Student: The target is a bacterial TIGR03618 family F420-dependent PPOX class oxidoreductase.

Target sequence: MPRMQPAVFEEFLQQPHIGVLASLRHDGRPYTVPVWWLWKDGVIWVTGTHTRVWCQQIKRDPRVSLCIEATEPVPGHVEFDGIAEVLTLPDFDIWPISRELAEKYVGRNDPRRSSEVEAFFANMQTEPRLLFRITPTVTRAIDMRVYRGKRADREYQDRQKPGASADRPSPR

Starting minibinder sequence: NGYSPEQDEENQKELLAKARAYVNALASKKSSKKDADDAFAKMMEAASKVSPLDAIYILQFFLNN

Backbone model:
């Protein structure tokens, strides 16, 4: 397994990939929803609302899984199994993390988009928002770039052989 | 080249407003199916005025987060 290196893992999790969050229905059947997420302080943050079905599921059963797959800039995937804690106003100030989510997905590291971020964040503040703080219990992270490099090198070598045959070394 | 940051911001604000209206129409017991369908059509028209990437993130957020 081409395990993701720690620096690559952190870089992957800074990208605005959509994640698929799995939660449990009342009868234990899986439920999935694509969400924005933020990796910060060793936990995953996800915003929802008090009225969303998946949010009500997590309030009842905090066991979750998050799958993040991407083809660029780092092709790979990260999966978290975790336990979700619900955080709500007024006991927890949900707006600093909510702003960071808007910065991540609307701003996308472009300072020219700051007014769009502020407009989106202002809109978030009109919604019945909550946060989930998900503590990972299992993490798997795979970097697929290793396979692409090895394949390209092998194909180049095959083209350089005089009278080339179809017999190429198998990838490892 | 030729784009306006002010127009992009206004197009986003329009999309946010139309997405909100659609979500409210879905949640309201007093909204008809036609009301929800009309709000959906207006949301999709607003989405066509922003970049495809912005539309994907914003619509996904409003529909799911």
């Amino acid at each position: 397994m081409p395990r993701m290196q720690p620096a690559v893992f952190e870089e992957f999790l800074q990208q605005p990939h959509i994640g698929v969050l799995a939660s449990l229905r009342h009868d234990g059947r899986p439920y999935t929803v694509p969400v924005w997420w933020l990796w910060k302080d060793g936990v995953i943050w996800v915003t929802g609302t008090h009225t969303r079905v998946w949010c009500q599921q997590i309030k009842r059963d905090p066991r979750v899984s998050l799958c993040i797959e991407a083809t660029e800039p780092v092709p790979g995937h990260v999966e978290f199994d975790g336990i979700a804690e619900v955080l709500t106003l007024p006991d927890f100030d949900i707006w600093p993390i909510s702003r960071e989510l808007a910065e991540k997905y609307v701003g996308r590291n472009d300072p020219r988009r700051s007014s769009e971020v502020e407009a989106f964040f202002a809109n978030m503040q009109t919604e019945p928002r909550l946060l989930f703080r998900i503590t990972p219990t299992v993490t798997r992270a795979i970097d697929m770039r290793v396979y692409r490099g090895k394949r390209a090198d092998r194909e180049y070598q095959d083209r350089q052989k005089p009278g080339a045959s179809a017999d190429r070394p198998s990838p490892r | 080249n030729g784009y306006s940051p002010e127009q992009d911001e206004e197009n986003q604000k329009e999309l946010l407003a139309k997405a909100r209206a659609y979500v409210n129409a879905l949640a309201s017991k007093k909204s008809s199916k036609k009301d929800a369908d009309d709000a959906f059509a207006k949301m999709m028209e607003a989405a066509s005025k922003v970049s495809p990437l912005d539309a994907i993130y914003i619509l996904q957020f409003f529909l799911n987060n």

Tutor: All structures and binding effects here are computed, not measured, and may be mistaken.

Student: In the first trial, does Glu9Val make the binder attach better than before?

Tutor: Yes, it is predicted to attach better. Glu9, in the binder's first helix, hydrogen-bonds to the target's Ser115; valine instead rests against both Ser115 and Glu116. A small nonpolar group may suit this spot better than an acid near another acid. Val9 is carried forward in the running best.

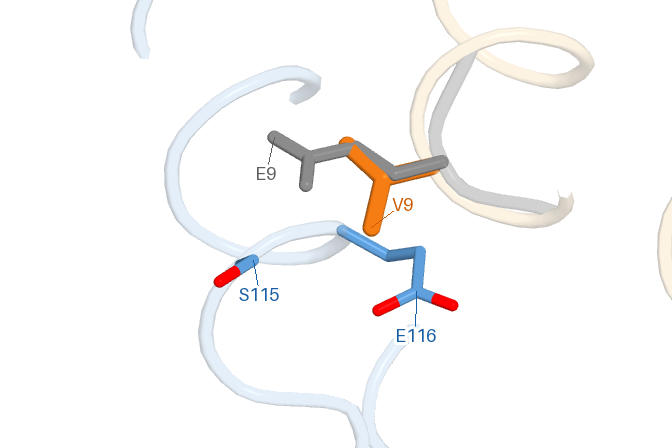
Glu9Val beside the target's Ser115 and Glu116, with the old side chain gray, the new one orange and target residues blue. These views use one predicted model apiece and draw its polar contacts as dashes; the description keeps to bonds found in a majority of the models.

Student: Does Phe61Ile represent an improvement in binding?

Tutor: No, a large predicted regression. Phe61, in the binder's third helix, nestles among the target's Trp36, Thr47, Phe120, Met124 and Arg129. Isoleucine reaches only Trp36 and Phe120, and contacts shift elsewhere too. The smaller, branched side chain probably cannot fill the space the ring occupies. Phe61 stays.

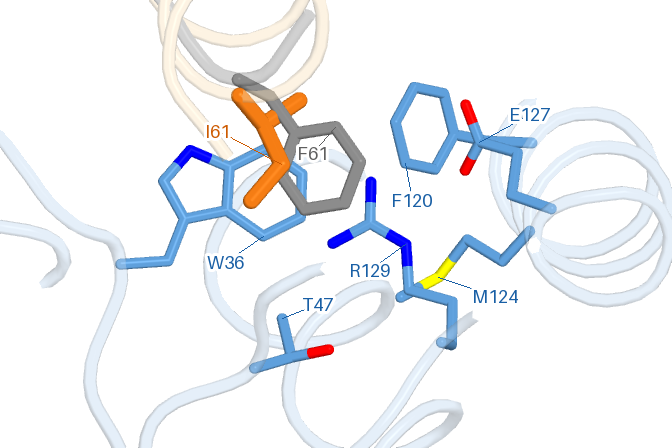
Phe61Ile among the target's Trp36, Thr47, Phe120, Met124 and Arg129.

Student: True or false: Tyr57Asn/Asn64Tyr/Asn65Ser would outperform the running best.

Tutor: False, it is expected to underperform badly. In the third helix, Asn57 still meets the target's Trp36 but gives up tyrosine's contacts with Pro16, Ile18, Tyr105 and Arg108. Tyr64 keeps its predecessor's partners. At the binder's tail, Ser65 loses the target's Val35 and Trp36 while gaining a backbone hydrogen bond to Arg52. Lost packing at position 57 is a plausible cause, but this trial cannot separate the mutations. None is kept.

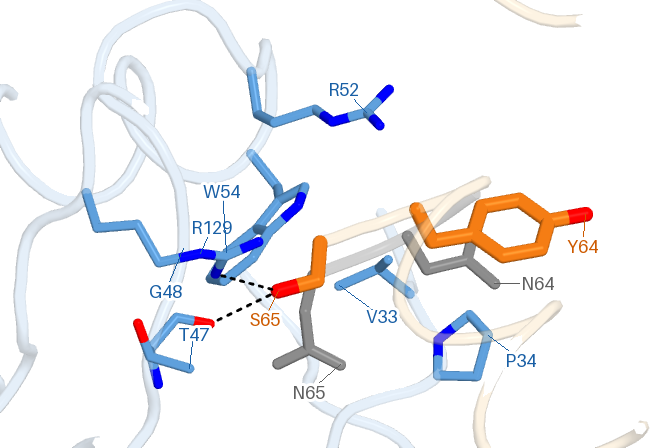
Asn64Tyr and Asn65Ser with the target's Val33, Pro34, Thr47, Arg52, Trp54 and Arg129.

Student: Is Gln12Leu something I'd regret ordering?

Tutor: No, it improves predicted binding. Gln12, in the first helix, lies against the target's Glu116 and hydrogen-bonds to its backbone. Leucine keeps the contact without the bond, and the binder's Arg20 gains a hydrogen bond to the target's Asn123. Leucine's nonpolar surface and liking for helices may outweigh the lost bond. Leu12 joins the running best.

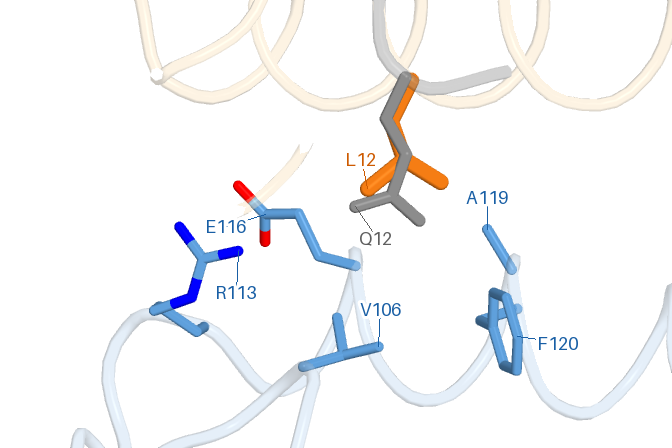
Gln12Leu near the target's Glu116, Ala119 and Phe120.

Student: True or false: Gln60Thr binds less tightly than the running best.

Tutor: False; modelled binding is roughly equal. Gln60, in the third helix, touches the target's Ile18 and hydrogen-bonds to Trp36 and the backbone of Pro34. The shorter threonine simply sits against Ile18 and Pro34, while the binder's Asn64 picks up a bond to that backbone, perhaps compensating. The running best is unchanged.

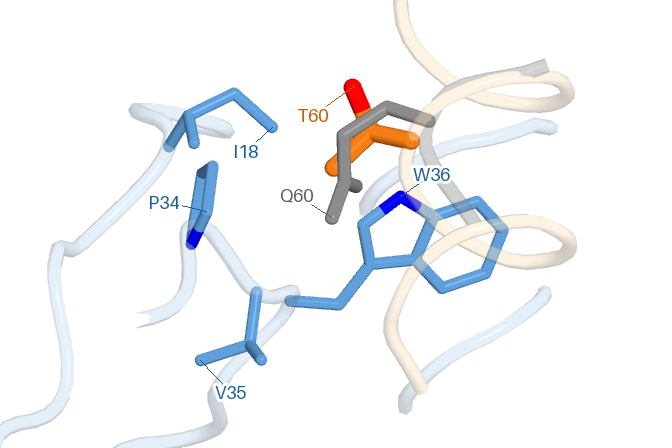
Gln60Thr with the target's Ile18, Pro34, Val35 and Trp36.

Student: Relative to the running best, is Phe61Tyr a tighter or a looser binder?

Tutor: Neither; predicted affinity is about level. Tyrosine retains the ring's target contacts except Thr47 and adds hydrogen bonds to Glu127 and Arg129. The pocket seems to accept either ring, and the new bonds may only repay the cost of taking a hydroxyl out of water. Phe61 remains.

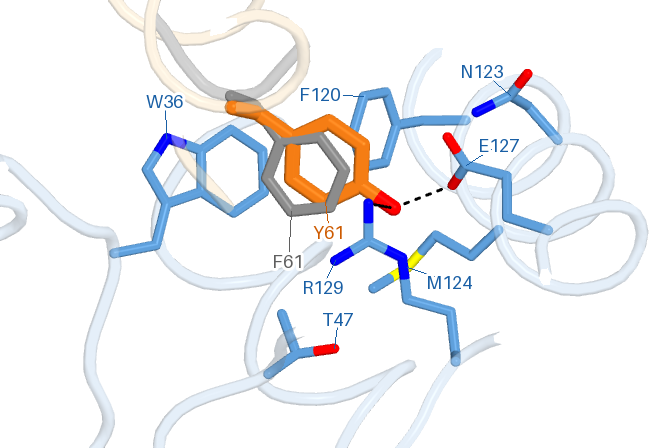
Phe61Tyr among the target's Trp36, Phe120, Met124, Glu127 and Arg129.

Student: After Gln60Thr/Phe62Met, does the binder attach better?

Tutor: Yes, the prediction is that it does. Thr60 trades glutamine's hydrogen bonds for a seat against the target's Ile18, Pro34 and Val35. Nearby in the third helix, Met62 makes the same backbone hydrogen bond to the target's Arg52 as phenylalanine. Since Gln60Thr alone ties, methionine appears to help, by itself or together with threonine, though its contacts don't show why. Both are carried forward.

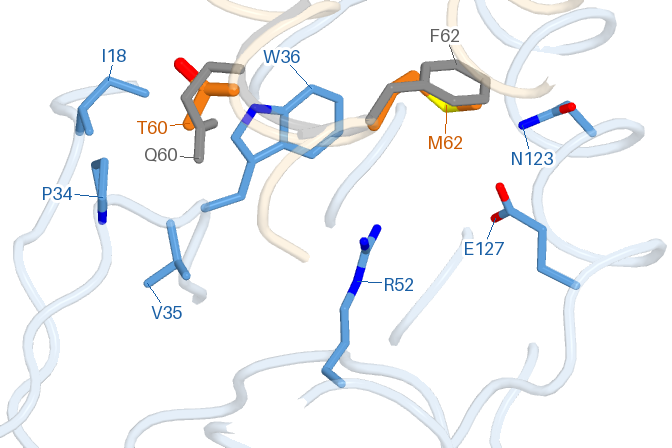
Gln60Thr/Phe62Met with the target's Ile18, Pro34, Val35 and Arg52.

Student: Is Asp8Lys/Ile56Lys/Tyr57Leu an improvement?

Tutor: Yes, a computed improvement. Asp8, in the first helix, holds a negative charge close to the target's Glu116; lysine removes that repulsion and only grazes it. Ile56, in the third helix, has no lasting target contact, and Lys56 just brushes Ile18. Leu57 loses the target's Pro16 and the packing against Trp36, but keeps Ile18, Tyr105, Arg108 and the backbone hydrogen bond to Trp36. Charge relief with most packing preserved could explain the gain, but no single mutation can take the credit. All three enter the running best.

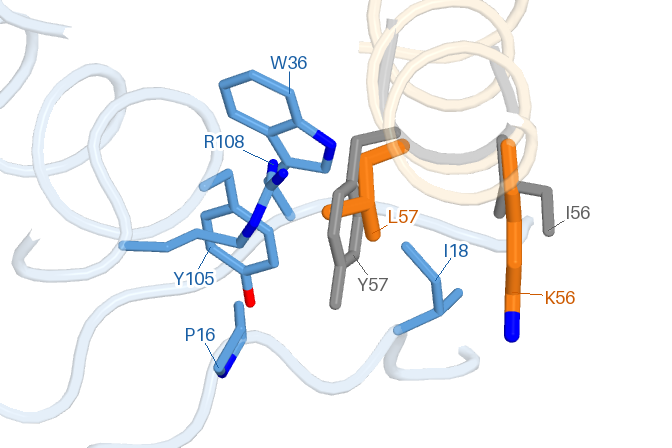
Ile56Lys and Tyr57Leu with the target's Pro16, Ile18, Trp36, Tyr105 and Arg108.

Student: True or false: Arg20Leu/Asp54Leu/Leu63Phe would outperform the running best.

Tutor: False, it is predicted to fall far short. In the running best, first-helix Arg20 hydrogen-bonds to the target's Asn123 and forms a salt bridge with Glu127. In the third helix, Asp54 pairs with the target's Arg108 and Arg113, and Leu63 bonds through its backbone to Arg52. The variant cannot be placed reliably on the target, so its contacts are unknown. Putting leucines opposite charged partners may be costly, but the cause is unresolved. These mutations are dropped.

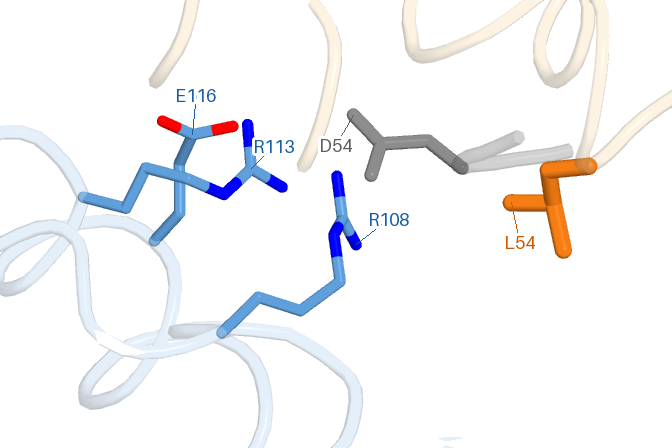
Asp54Leu, with the variant laid onto the earlier design's pose, beside the target's Arg108, Arg113 and Glu116.

Student: Would I regret ordering Asp54Ala?

Tutor: Not really; expected binding is about unchanged. Alanine forfeits the salt bridges to the target's Arg108 and Arg113, scarcely reaching Arg108, but also escapes the nearby negative charge of Glu116. Those effects may cancel, which suggests that losing these bridges does not by itself explain the previous trial. Asp54 stays.

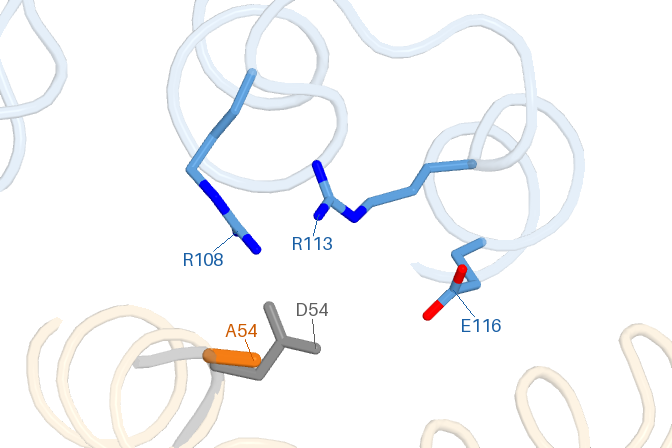
Asp54Ala beside the target's Arg108, Arg113 and Glu116.

Student: True or false: Asn64Tyr binds less tightly than the running best.

Tutor: False; the two are roughly equal in the prediction. At the end of the third helix, either residue leans on the target's Val33 and Pro34 and bonds through its backbone to Trp54. Tyrosine loses hydrogen bonds to Pro34 and Arg52, while the binder's Asn65 rearranges and gains one to Pro34. This tolerance hints that Tyr64 is not the main problem in the earlier triple mutation, although the surrounding sequence now differs. Asn64 is retained.

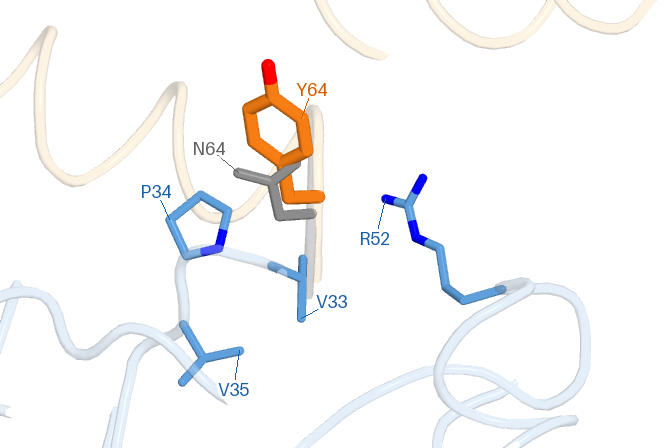
Asn64Tyr with the target's Val33, Pro34, Val35 and Arg52.

Student: Is Lys56Tyr tighter or looser than the running best?

Tutor: Neither; computed affinity is much the same. Tyrosine settles against the target's Ile18, which lysine hardly reaches, while the binder's Thr60 loses touch with Val35. Position 56 seems peripheral, so added bulk buys little. Lys56 stays.

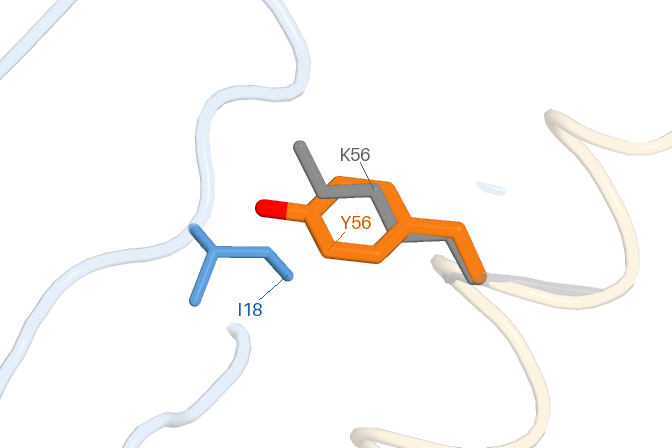
Lys56Tyr beside the target's Ile18.

Student: Does the binder attach better after Leu53Met/Phe61Asp/Leu63Phe?

Tutor: No, it is predicted to attach less well. In the third helix, Met53 meets the target's Arg108 just as leucine does, while Phe63 loses the backbone bond to Arg52. Asp61 still touches the target's Trp36 and Phe120 and forms a salt bridge with Arg129, but loses Thr47 and Met124 and sits near negatively charged Glu127. As with isoleucine, losing the ring is a likely cause, though the other mutations may contribute. None is adopted.

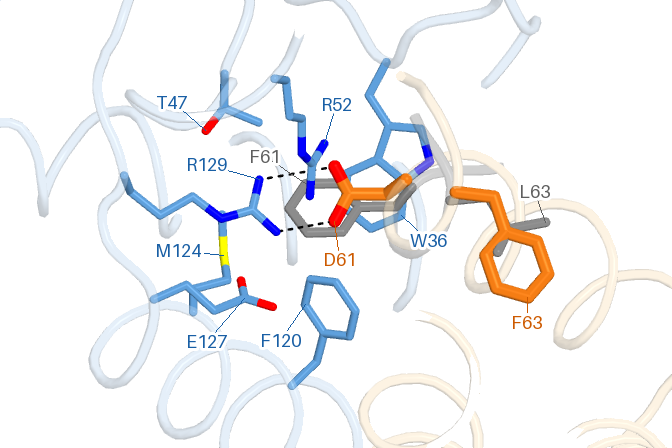
Phe61Asp and Leu63Phe with the target's Trp36, Arg52, Phe120, Met124, Glu127 and Arg129.

Student: Does Thr60Met improve binding?

Tutor: No; modelled binding is neither better nor worse. Methionine keeps threonine's contacts with the target's Ile18 and Pro34 but not Val35. This patch apparently accepts varied side chains without rewarding extra length. Thr60 remains.

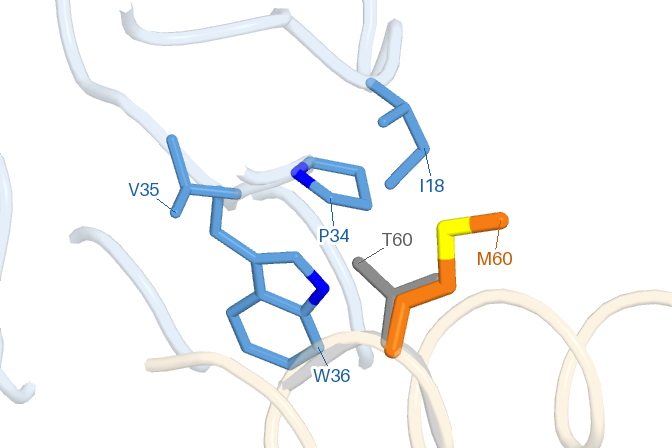
Thr60Met with the target's Ile18, Pro34, Val35 and Trp36.

Student: True or false: Lys8Arg would outperform the running best.

Tutor: False, the two are expected to tie. Like lysine, arginine only skims the target's Glu116, and it adds a glancing contact with Arg112. Both avoid aspartate's repulsion, which may be all that matters here. Lys8 stays.

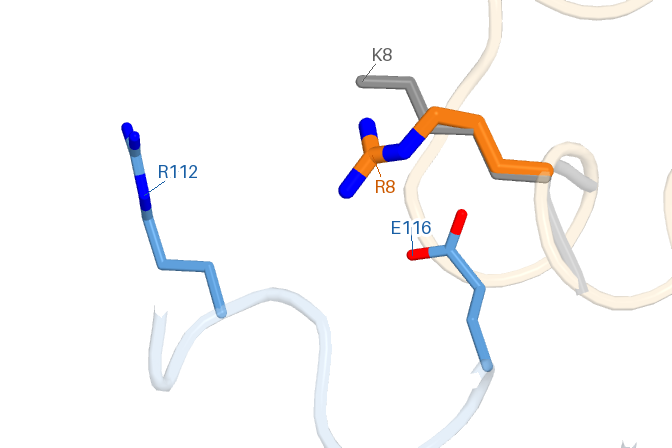
Lys8Arg near the target's Arg112 and Glu116.

Student: Is Asn65His an order I'd regret, binding-wise?

Tutor: Not really; predicted binding holds steady. Histidine preserves the tail's contact with the target's Val35 and its hydrogen bonds to the Trp36 and Thr47 backbones. It adds packing against those two residues and bonds to Thr49, but loses bonds to Arg52 and Arg129, and nearby binder residues shed contacts. The exchange looks even, and Asn65 is kept.

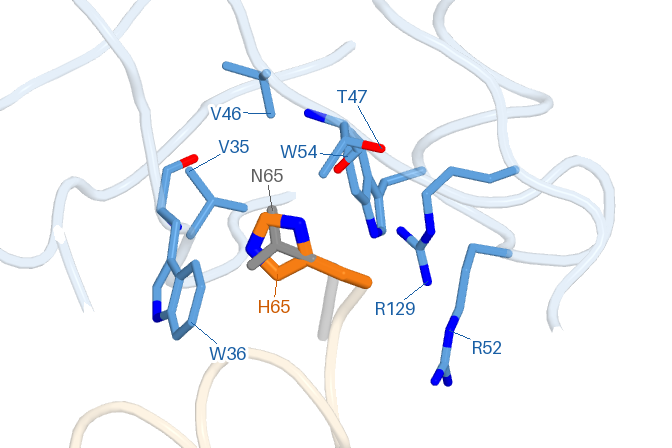
Asn65His with the target's Val35, Trp36, Thr47, Arg52 and Arg129.

Student: Which design is best overall?

Tutor: The one carrying Asp8Lys/Glu9Val/Gln12Leu/Ile56Lys/Tyr57Leu/Gln60Thr/Phe62Met. It is predicted to bind far better than the start, with a confidently modelled interface.

Its sequence: NGYSPEQKVENLKELLAKARAYVNALASKKSSKKDADDAFAKMMEAASKVSPLDAKLILTFMLNN

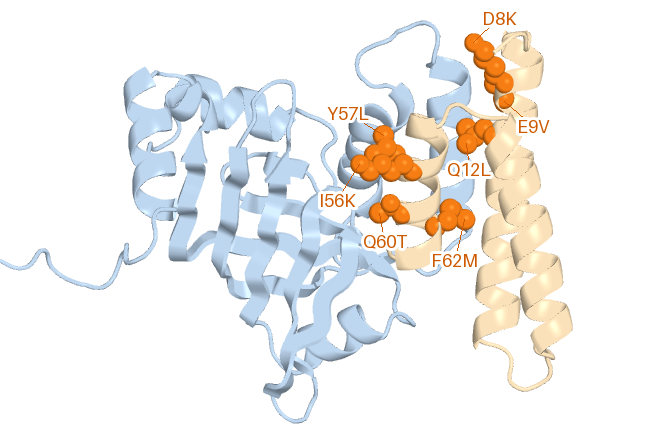
The whole final complex, with the target pale blue, the binder pale orange and side chains that differ from the start as orange spheres.

Student: What does this target want from a binder?

Tutor: The predictions favor an aromatic ring at binder position 61, phenylalanine or tyrosine, among the target's Trp36, Phe120, Met124 and Arg129. Along the same helix, the best design sets leucine at 57 against the target's Ile18, Tyr105 and Arg108, and pairs threonine at 60 with methionine at 62. Its last few residues hydrogen-bond largely through backbone atoms.

In the first helix, the predictions favor nonpolar side chains at 9 and 12, facing the target's Glu116, and probably no acid at 8. Positions 54, 56, 60, 64 and 65 tolerate the single mutations tried, with no predicted gain.

They argue against a smaller, nonaromatic residue at 61. Less certainly, since these come only in combinations, they also disfavor asparagine at 57, phenylalanine at 63, and leucines replacing the charges at 20 and 54.